User: How does a nanobody grip a site that mixes oily side chains, charged groups and the backbone of a strand? The target is the addiction module toxin RelE from Planctomycetia.

Target sequence: MELDEFQDEWKELGLDIENDLWALQLMIMSGPKDSPVIPGTGGLRKIRFAPGRWKKGKSGAARICYVYFEEHWMVLLVTVYGKNEKDNLTEDEKAGIKQYIHMIEKFLSERDFR

Starting nanobody, numbered sequentially: QVQLVESGGGLVQAGGSLRLSCAASESTFPFDGIGWFRQAPGPEREFVATIRLRSGSTYYRNSVKGRFTISRDNAKNTVYLQMNNMKPEDTAVYYCAALILFRGGVISFRVYWGQGTQVTVSS

Modelled complex:
């Protein structure tokens, strides 16, 4: 499942699980709704991220797909990929992500109600 | 459960200074960072400043760099926001926020909020 693979792909792109992930958190939380929702996904958003040590310009910026659960002030990281690894999500991927997001919304509603 | 208690809000003249405090009264889960957001009249809270608890690294919204300083006192489990050279545009309700990064099977970010404290800058 793509969520279990996030950390492996993150590291494979040369990103650090400590400092770079913290920097990503700050970038997303500064404007979690700034990126538009990808149609057909039920809430998935995409952002470009590169730590300062990566050179500017040509971009090896990573693409991060995440969902923002506004009622819970929570961001879930869904997938990450490099510029040349993937163009767009397939329709099957979008549908699977939509069902996954729905499942997480339901789980959060039951847990936070507690 | 996390409880965040803000203090230090109030009225200040433009050009003046104010210091906000945020005490974490109890924590059963380690925070990765503590920070401040603010909400002016209008729809959205905006990021102001954070401090990463492990390293002490700080990060600021561009419009407050050089005027605001975030710091911590580990002995008191308290984070401070020193606000200098204040401007009317800084008027807002300021919220302390605890930032948590989960690195389990899935990776997620969460924010836990304080009650908010009003800051008003008169011209």
């Amino acid at each position: 499942m793509e969520l279990d693979e996030f950390q492996d792909e993150w590291k494979e792109l040369g990103l650090d699980i400590e400092n770079d992930l913290w920097a990503l958190q700050l970038m997303i939380m500064s404007g979690p709704k700034d990126s538009p929702v990808i149609p057909g996904t039920g809430g998935l958003r995409k952002i470009r991220f590169a730590p300062g040590r990566w050179k500017k310009g040509k971009s090896g910026a990573a693409r991060i797909c995440y969902v923002y659960f506004e009622e819970h002030w929570m961001v879930l990281l869904v997938t990450v990929y490099g510029k040349n690894e993937k163009d767009n999500l397939t329709e099957d991927e979008k549908a699977g992500i939509k069902q996954y997001i729905h499942m997480i919304e339901k789980f959060l509603s039951e847990r936070d109600f507690r | 459960q996390v409880q965040l208690v803000e203090s230090g809000g109030g009225l200040v003249q433009a050009g003046g200074s104010l210091r906000l405090s945020c005490a974490a009264s109890e924590s059963t889960f380690p925070f990765d960072g503590i920070g401040w957001f603010r909400q002016a009249p209008g729809p959205e809270r905006e990021f102001v400043a954070t401090i990463r608890l492990r390293s002490g690294s700080t990060y600021y919204r561009n419009s407050v760099k050089g005027r605001f300083t975030i710091s911590r006192d580990n002995a008191k489990n308290t984070v401070y926001l020193q606000m200098n050279n204040m401007k009317p545009e800084d008027t807002a309700v300021y919220y302390c926020a605890a930032l948590i990064l989960f690195r389990g099977g899935v990776i997620s970010f969460r924010v836990y909020w304080g009650q908010g404290t009003q800051v008003t800058v008169s011209s």

Expert: It has to cover the oily surface without stranding polar groups away from water. Initially, the binder's CDR3 pairs backbone to backbone with the target's Trp73, Val75 and Leu77, while CDR2 meets the helix bearing the target's Glu18, Trp22 and Leu26. All structures and binding effects here are computed from modelled interfaces, not measured.

User: Taking the best design so far as the reference, would F102Y in CDR3 change its binding?

Expert: No, predicted binding is essentially the same, so the reference stays. Neither the binder's Phe102 nor Tyr102 holds a steady contact, and the added hydroxyl finds no partner.

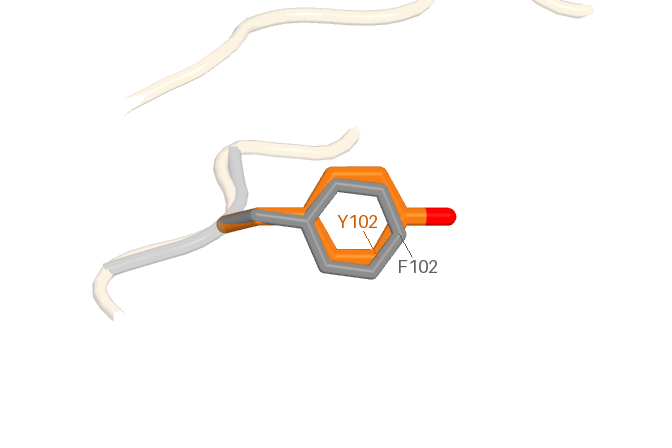
F102Y, with no target residue near enough to draw; close-ups show old side chains gray, new ones orange and target residues blue. Here and below, any dashes link polar atoms that lie close in one sampled model; only those that persist from model to model count as bonds in the text.

User: How should a variant with T50D and R54L in CDR2 rank?

Expert: Far below the reference, with no reliable pose predicted. The binder's Thr50 rests on the target's Leu26, and its Arg54 forms a salt bridge with the target's Glu18. Placing a carboxylate against leucine could be costly, as could losing the bridge, but the effects cannot be separated.

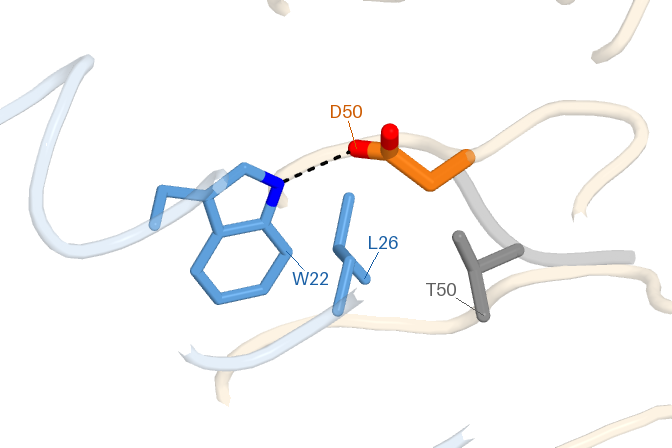
T50D beside the target's Trp22 and Leu26.

User: True or false: I107L with R110Y in CDR3 would cost binding.

Expert: True, the predicted loss is large, and the model cannot place the binder confidently. The binder's Ile107 nestles among the target's Phe6, Gln7, Leu21 and Leu77, whereas its Arg110 only grazes the target. Leucine's different branching may fit poorly, though the tyrosine could also be responsible.

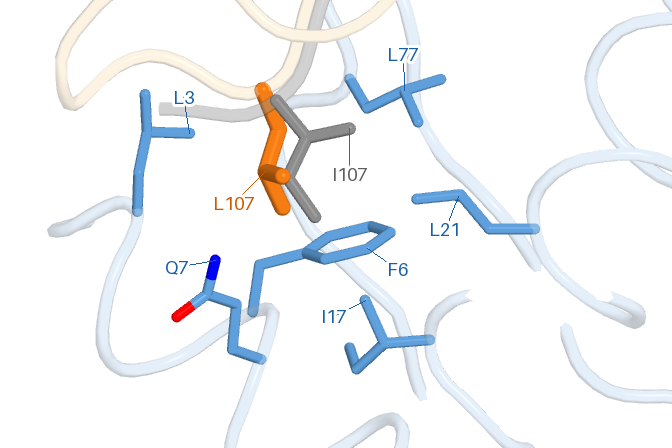
I107L among the target's Phe6, Gln7, Leu21 and Leu77.

User: Would L101N, G105L and R110N in CDR3 make a difference?

Expert: Essentially none is predicted, and the reference stands. The binder's Asn101 trades contact with the target's Leu21 for a hydrogen bond to Gln25. Its Asn110 leans on the target's Trp73 and Met74, while its Leu105 stays peripheral. Salt bridges to the target's Glu18 disappear, perhaps offsetting the gains.

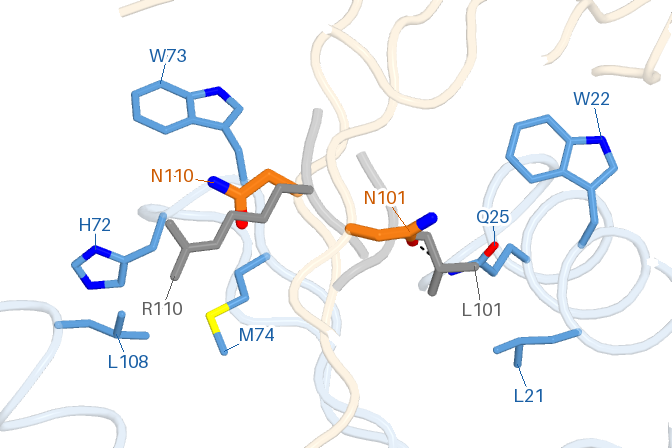
R110N and L101N near the target's Gln25, Trp73 and Met74.

User: Where does L101Q with V111I, both in CDR3, rank?

Expert: Above the reference in predicted binding, so both carry forward. The binder's Gln101 leaves the target's Leu21 and hydrogen-bonds to Gln25. Its Ile111 keeps the backbone bond to the target's Trp73 and, one carbon larger than valine, reaches Met29. Asparagine also bonds to the target's Gln25 without a net gain, so the packing may matter more, but neither substitution is isolated.

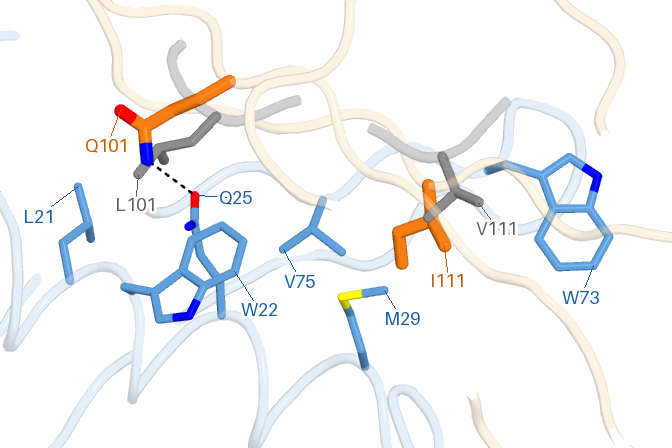
V111I and L101Q near the target's Gln25, Met29 and Trp73.

User: True or false: F102Y with S108L in CDR3 would weaken binding.

Expert: False; predicted binding improves, and this becomes the reference. The binder's Leu108 covers the target's Met74 as well as Leu76, which serine already touches. Its Tyr102 settles against the target's Met74 and Phe113, where phenylalanine only skims Met74. F102Y alone is neutral in the starting design, so leucine may be helping to form a shared hydrophobic cluster.

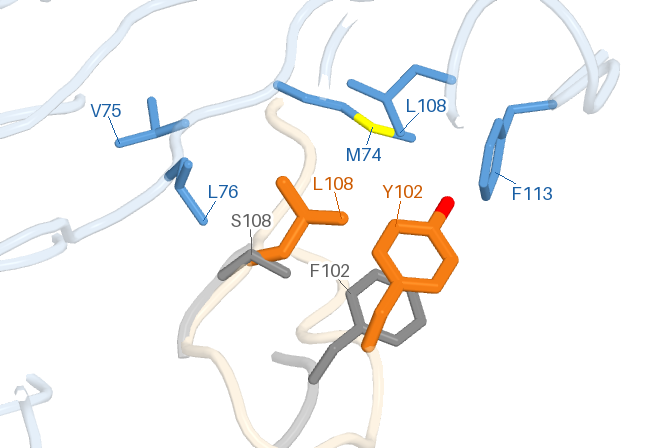
S108L and F102Y by the target's Met74, Leu76 and Phe113.

User: Would I100R in CDR3 alter binding?

Expert: Yes, binding is predicted to strengthen, and the substitution is kept. The binder's Ile100 has no steady contact, but Arg100 hydrogen-bonds to the backbone of the target's Arg114. A long hydrogen-bond donor plausibly suits this end of the target chain, where backbone oxygens are available.

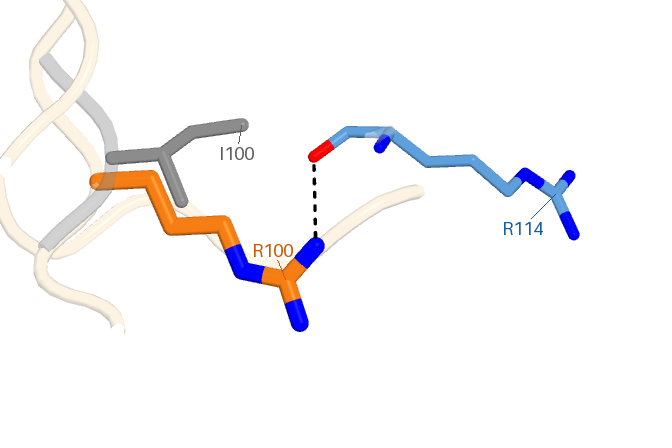
I100R beside the target's Arg114.

User: How should Y102G with G104S in CDR3 be ranked?

Expert: Far below the reference, by prediction. The binder's Gly102 gives up tyrosine's packing against the target's Met74 and Phe113, along with the hydrogen bond it now makes to the Arg114 backbone. The binder's Ser104, like glycine, just brushes the target's Gln7. Removing the ring is the likelier cause, though serine could also constrain the loop.

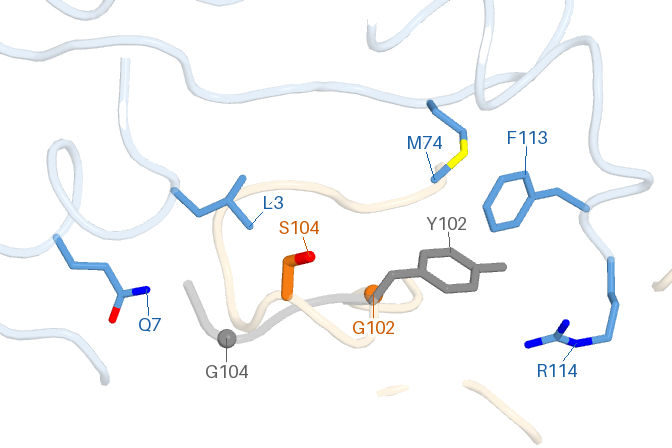
Y102G and G104S with the target's Gln7, Met74, Phe113 and Arg114.

User: True or false: T50L and R52Y in CDR2, with G104N in CDR3, would cost binding.

Expert: True, predicted binding falls. The binder's Leu50 touches the target's Trp22 and Leu26 just as threonine does. Its Tyr52 stays against the target's Trp22 but cannot replace arginine's salt bridge with Glu18, and its Asn104 has no steady contact. The lost charge pair is one possible explanation.

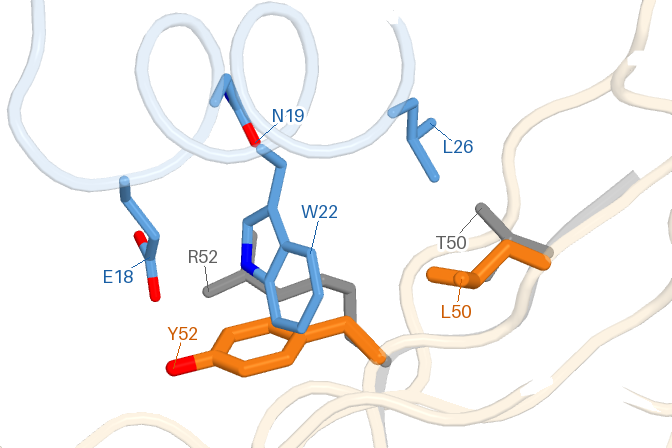
R52Y and T50L near the target's Glu18, Trp22 and Leu26.

User: Would D32I in CDR1 with Y102D in CDR3 change anything?

Expert: Yes, predicted binding is much weaker. The binder's Ile32 makes fuller contact with the target's Trp22, and its Asp102 gains a salt bridge to the target's Arg111 while still touching Met74. However, tyrosine's contacts with the target's Phe113 and Arg114 vanish. An exposed charge pair probably repays little of that lost hydrophobic cover.

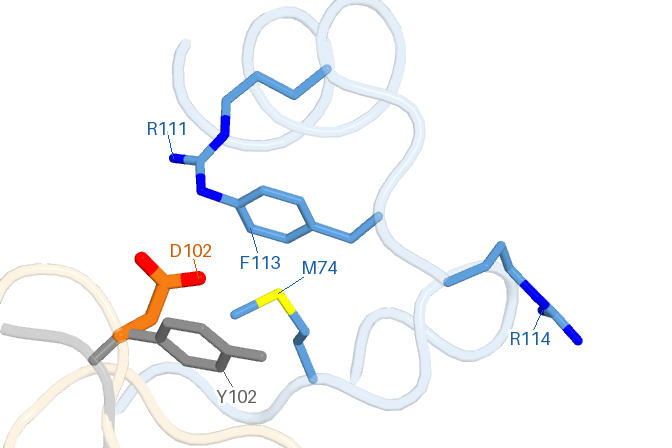
Y102D among the target's Met74, Arg111, Phe113 and Arg114.

User: Where does I111Y in CDR3 rank?

Expert: Far below the reference in the predictions. The binder's Tyr111 retains isoleucine's contacts with the target's Met29 and Trp73, adding Val75 and a hydrogen bond to the Gln25 backbone. Those gains do not explain the drop. The binder's Leu99 loses the target's Met29, hinting that the ring crowds a space suited to valine or isoleucine.

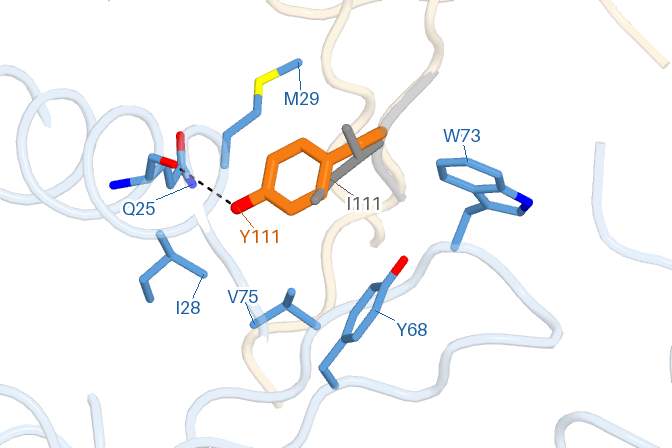
I111Y near the target's Gln25, Met29, Trp73 and Val75.

User: True or false: L108Q in CDR3 would lose binding.

Expert: True, and the predicted loss is large. The binder's Gln108 still touches the target's Leu76 but lets go of Met74. This substitution stands alone, making it good evidence for a hydrophobic side chain here: an amide likely pays to shed water against a surface that offers little in return.

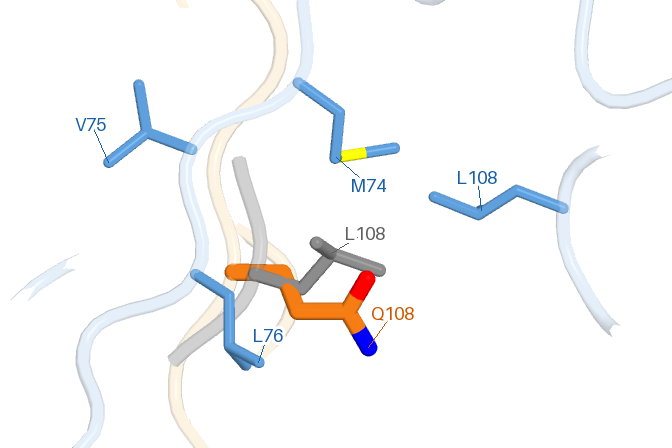
L108Q beside the target's Met74 and Leu76.

User: Would P30I and G33S in CDR1, with R54D in CDR2, bind any differently?

Expert: Yes, more strongly in the model, so all three enter the reference. The binder's Ser33 lies against the target's Trp22 and hydrogen-bonds to it, where glycine hardly makes contact. Binder positions 30 and 54 have no steady contacts before or after, since Arg54's original bridge is already gone. Serine offers the clearest explanation, although indirect effects from the others remain possible.

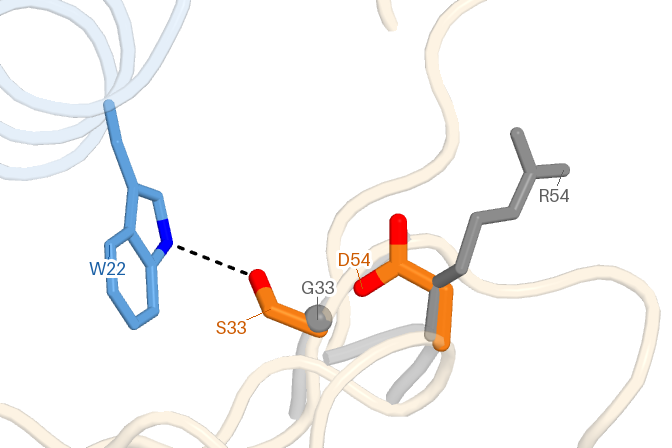
G33S and R54D, with the target's Trp22.

User: How should T28I, D32T and S33D in CDR1 rank together?

Expert: Below the reference in predicted binding. The binder's Asp33 remains against the target's Trp22 but loses serine's hydrogen bond, while binder positions 28 and 32 stay out of steady contact. This suggests that a small neutral hydroxyl suits the indole better than a charge does.

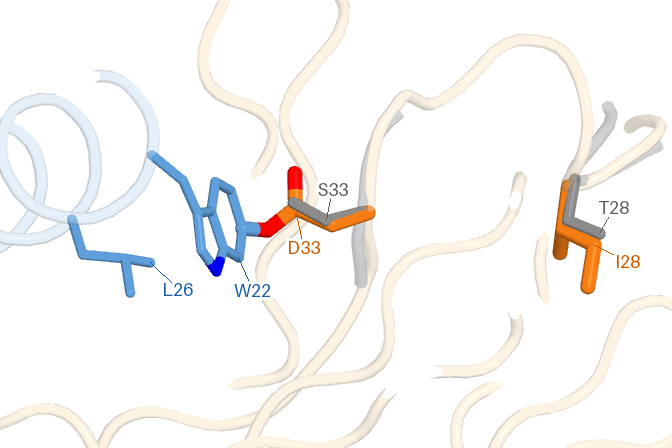
S33D and T28I, with the target's Trp22 and Leu26.

User: True or false: L99F with Y102F in CDR3 would cost binding.

Expert: True, the prediction is weaker binding. The binder's Phe99 meets the target's Gln25 and Met29, as leucine does. Its Phe102 touches the target's Phe113 and Arg114 but loses Met74 and the backbone hydrogen bond. The binder's Ser33 also loses its bond to the target's Trp22. Either extra bulk or the missing hydroxyl could be responsible.

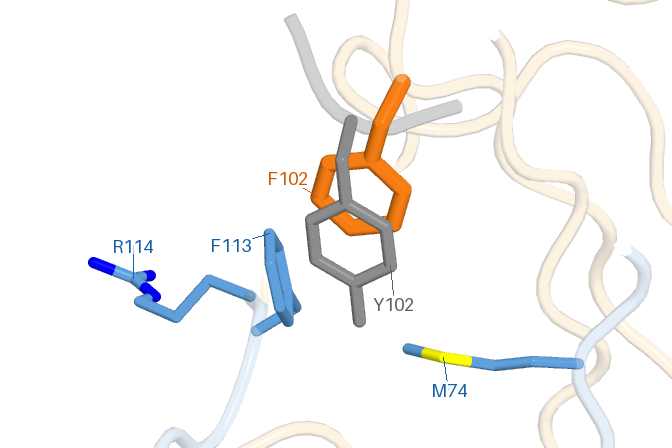
Y102F by the target's Met74, Phe113 and Arg114.

User: Would Y112N in CDR3 affect binding?

Expert: Yes, it is predicted to weaken it. The binder's Tyr112 lies along the target's Arg114 and hydrogen-bonds to its backbone, whereas Asn112 makes no steady contact. The binder's Glu26 and Tyr102 also lose their polar links to that arginine, so the ring may hold the target's tail in place for its neighbours.

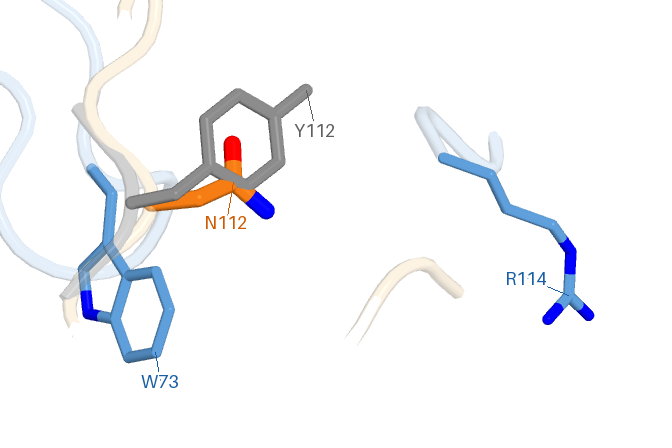
Y112N near the target's Trp73 and Arg114.

User: Where should F109P with Y112S in CDR3 be ranked?

Expert: Far below the reference, with no trustworthy pose predicted. The binder's Phe109 sits among the target's Gln25, Ile28, Val75 and Leu77, pairing its backbone with Val75. Proline lacks both the aromatic ring and the backbone NH, so it probably disrupts packing and pairing together. Serine also removes the binder's Tyr112, whose replacement is already costly in the previous variant.

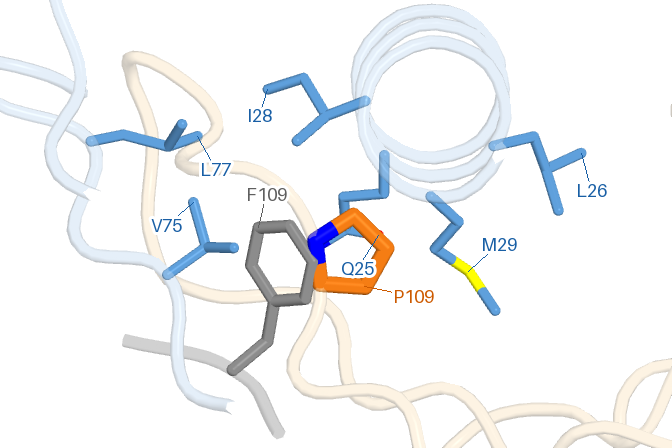
F109P, laid onto the earlier design's pose, among the target's Gln25, Ile28, Val75 and Leu77.

User: True or false: Q101S with Y102M in CDR3 would cost binding.

Expert: False; predicted binding is retained, and the reference is unchanged. The binder's Ser101 drops the hydrogen bond to the target's Gln25. Its Met102 loses the bond to the target's Arg114 but still covers Met74 and Phe113. That hydrophobic cover seems to matter more than either hydrogen bond.

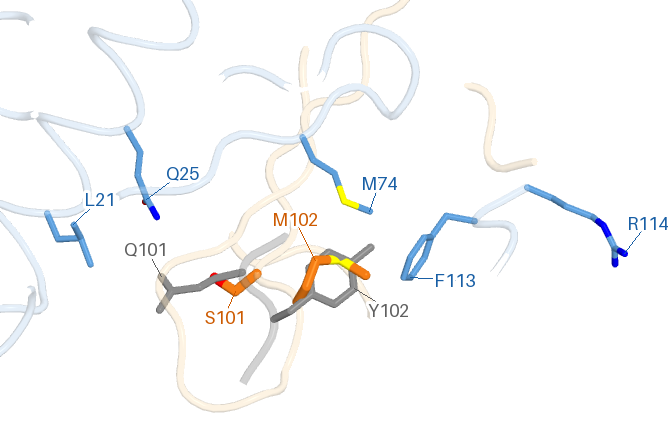
Y102M and Q101S with the target's Gln25, Met74, Phe113 and Arg114.

User: Would I51F in CDR2, with L108F and R110I in CDR3, change binding?

Expert: Yes, predicted binding is far weaker, and the pose shifts. The binder's Phe108 leaves the target's Met74 and Leu76 for the pocket by Val75 that the binder's Phe109 fills in the reference. Its Ile110 similarly takes over Ile111's contacts with the target's Met29 and Trp73, while its Phe51 makes no steady contact. The strand appears to slip by one residue, and the binder's Glu26 and Arg100 lose their hold on the target's Arg114.

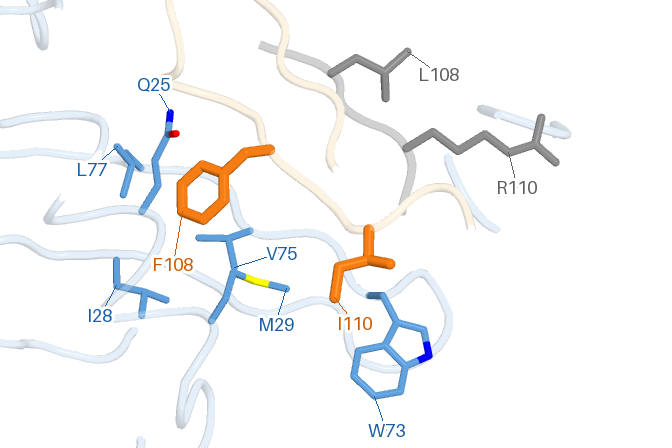
L108F and R110I, with the old binder laid onto the new pose, near the target's Met29, Trp73, Val75 and Leu77.

User: Which design is best overall?

Expert: The one carrying P30I, G33S, R54D, I100R, L101Q, F102Y, S108L and V111I. It is predicted to bind far better than the start, with a confidently modelled interface.

Final sequence: QVQLVESGGGLVQAGGSLRLSCAASESTFIFDSIGWFRQAPGPEREFVATIRLDSGSTYYRNSVKGRFTISRDNAKNTVYLQMNNMKPEDTAVYYCAALRQYRGGVILFRIYWGQGTQVTVSS

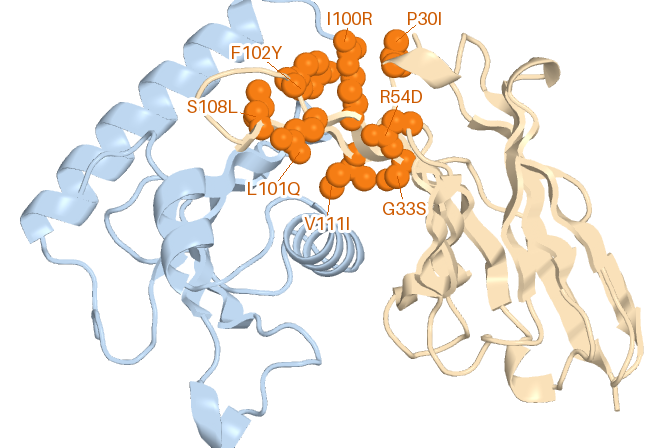
The final complex, with the target pale blue, the binder pale orange and side chains that differ from the start as orange spheres.

User: What does this target want from a binder?

Expert: The predictions favor a CDR3 strand whose Ile107, Phe109 and Ile111 pair with the target's Leu77, Val75 and Trp73, with a compact aliphatic side chain at binder position 111. On the strand's other face, they favor leucine at binder position 108 and tyrosine or methionine at 102, covering the target's Met74, Leu76 and Phe113.

Around that core, the binder's Arg100 and Tyr112 are favored for holding the target's Arg114. With less certainty, so are its Ser33, Thr50 and Arg52 around the target's Trp22. Binder position 101 appears tolerant.

The predictions argue against glutamine at binder position 108 and tyrosine at 111. From combined substitutions, they also suggest avoiding glycine or aspartate at 102, aspartate at 33 or 50, proline within the pairing strand, and hydrophobic patterns that let the strand slip out of register.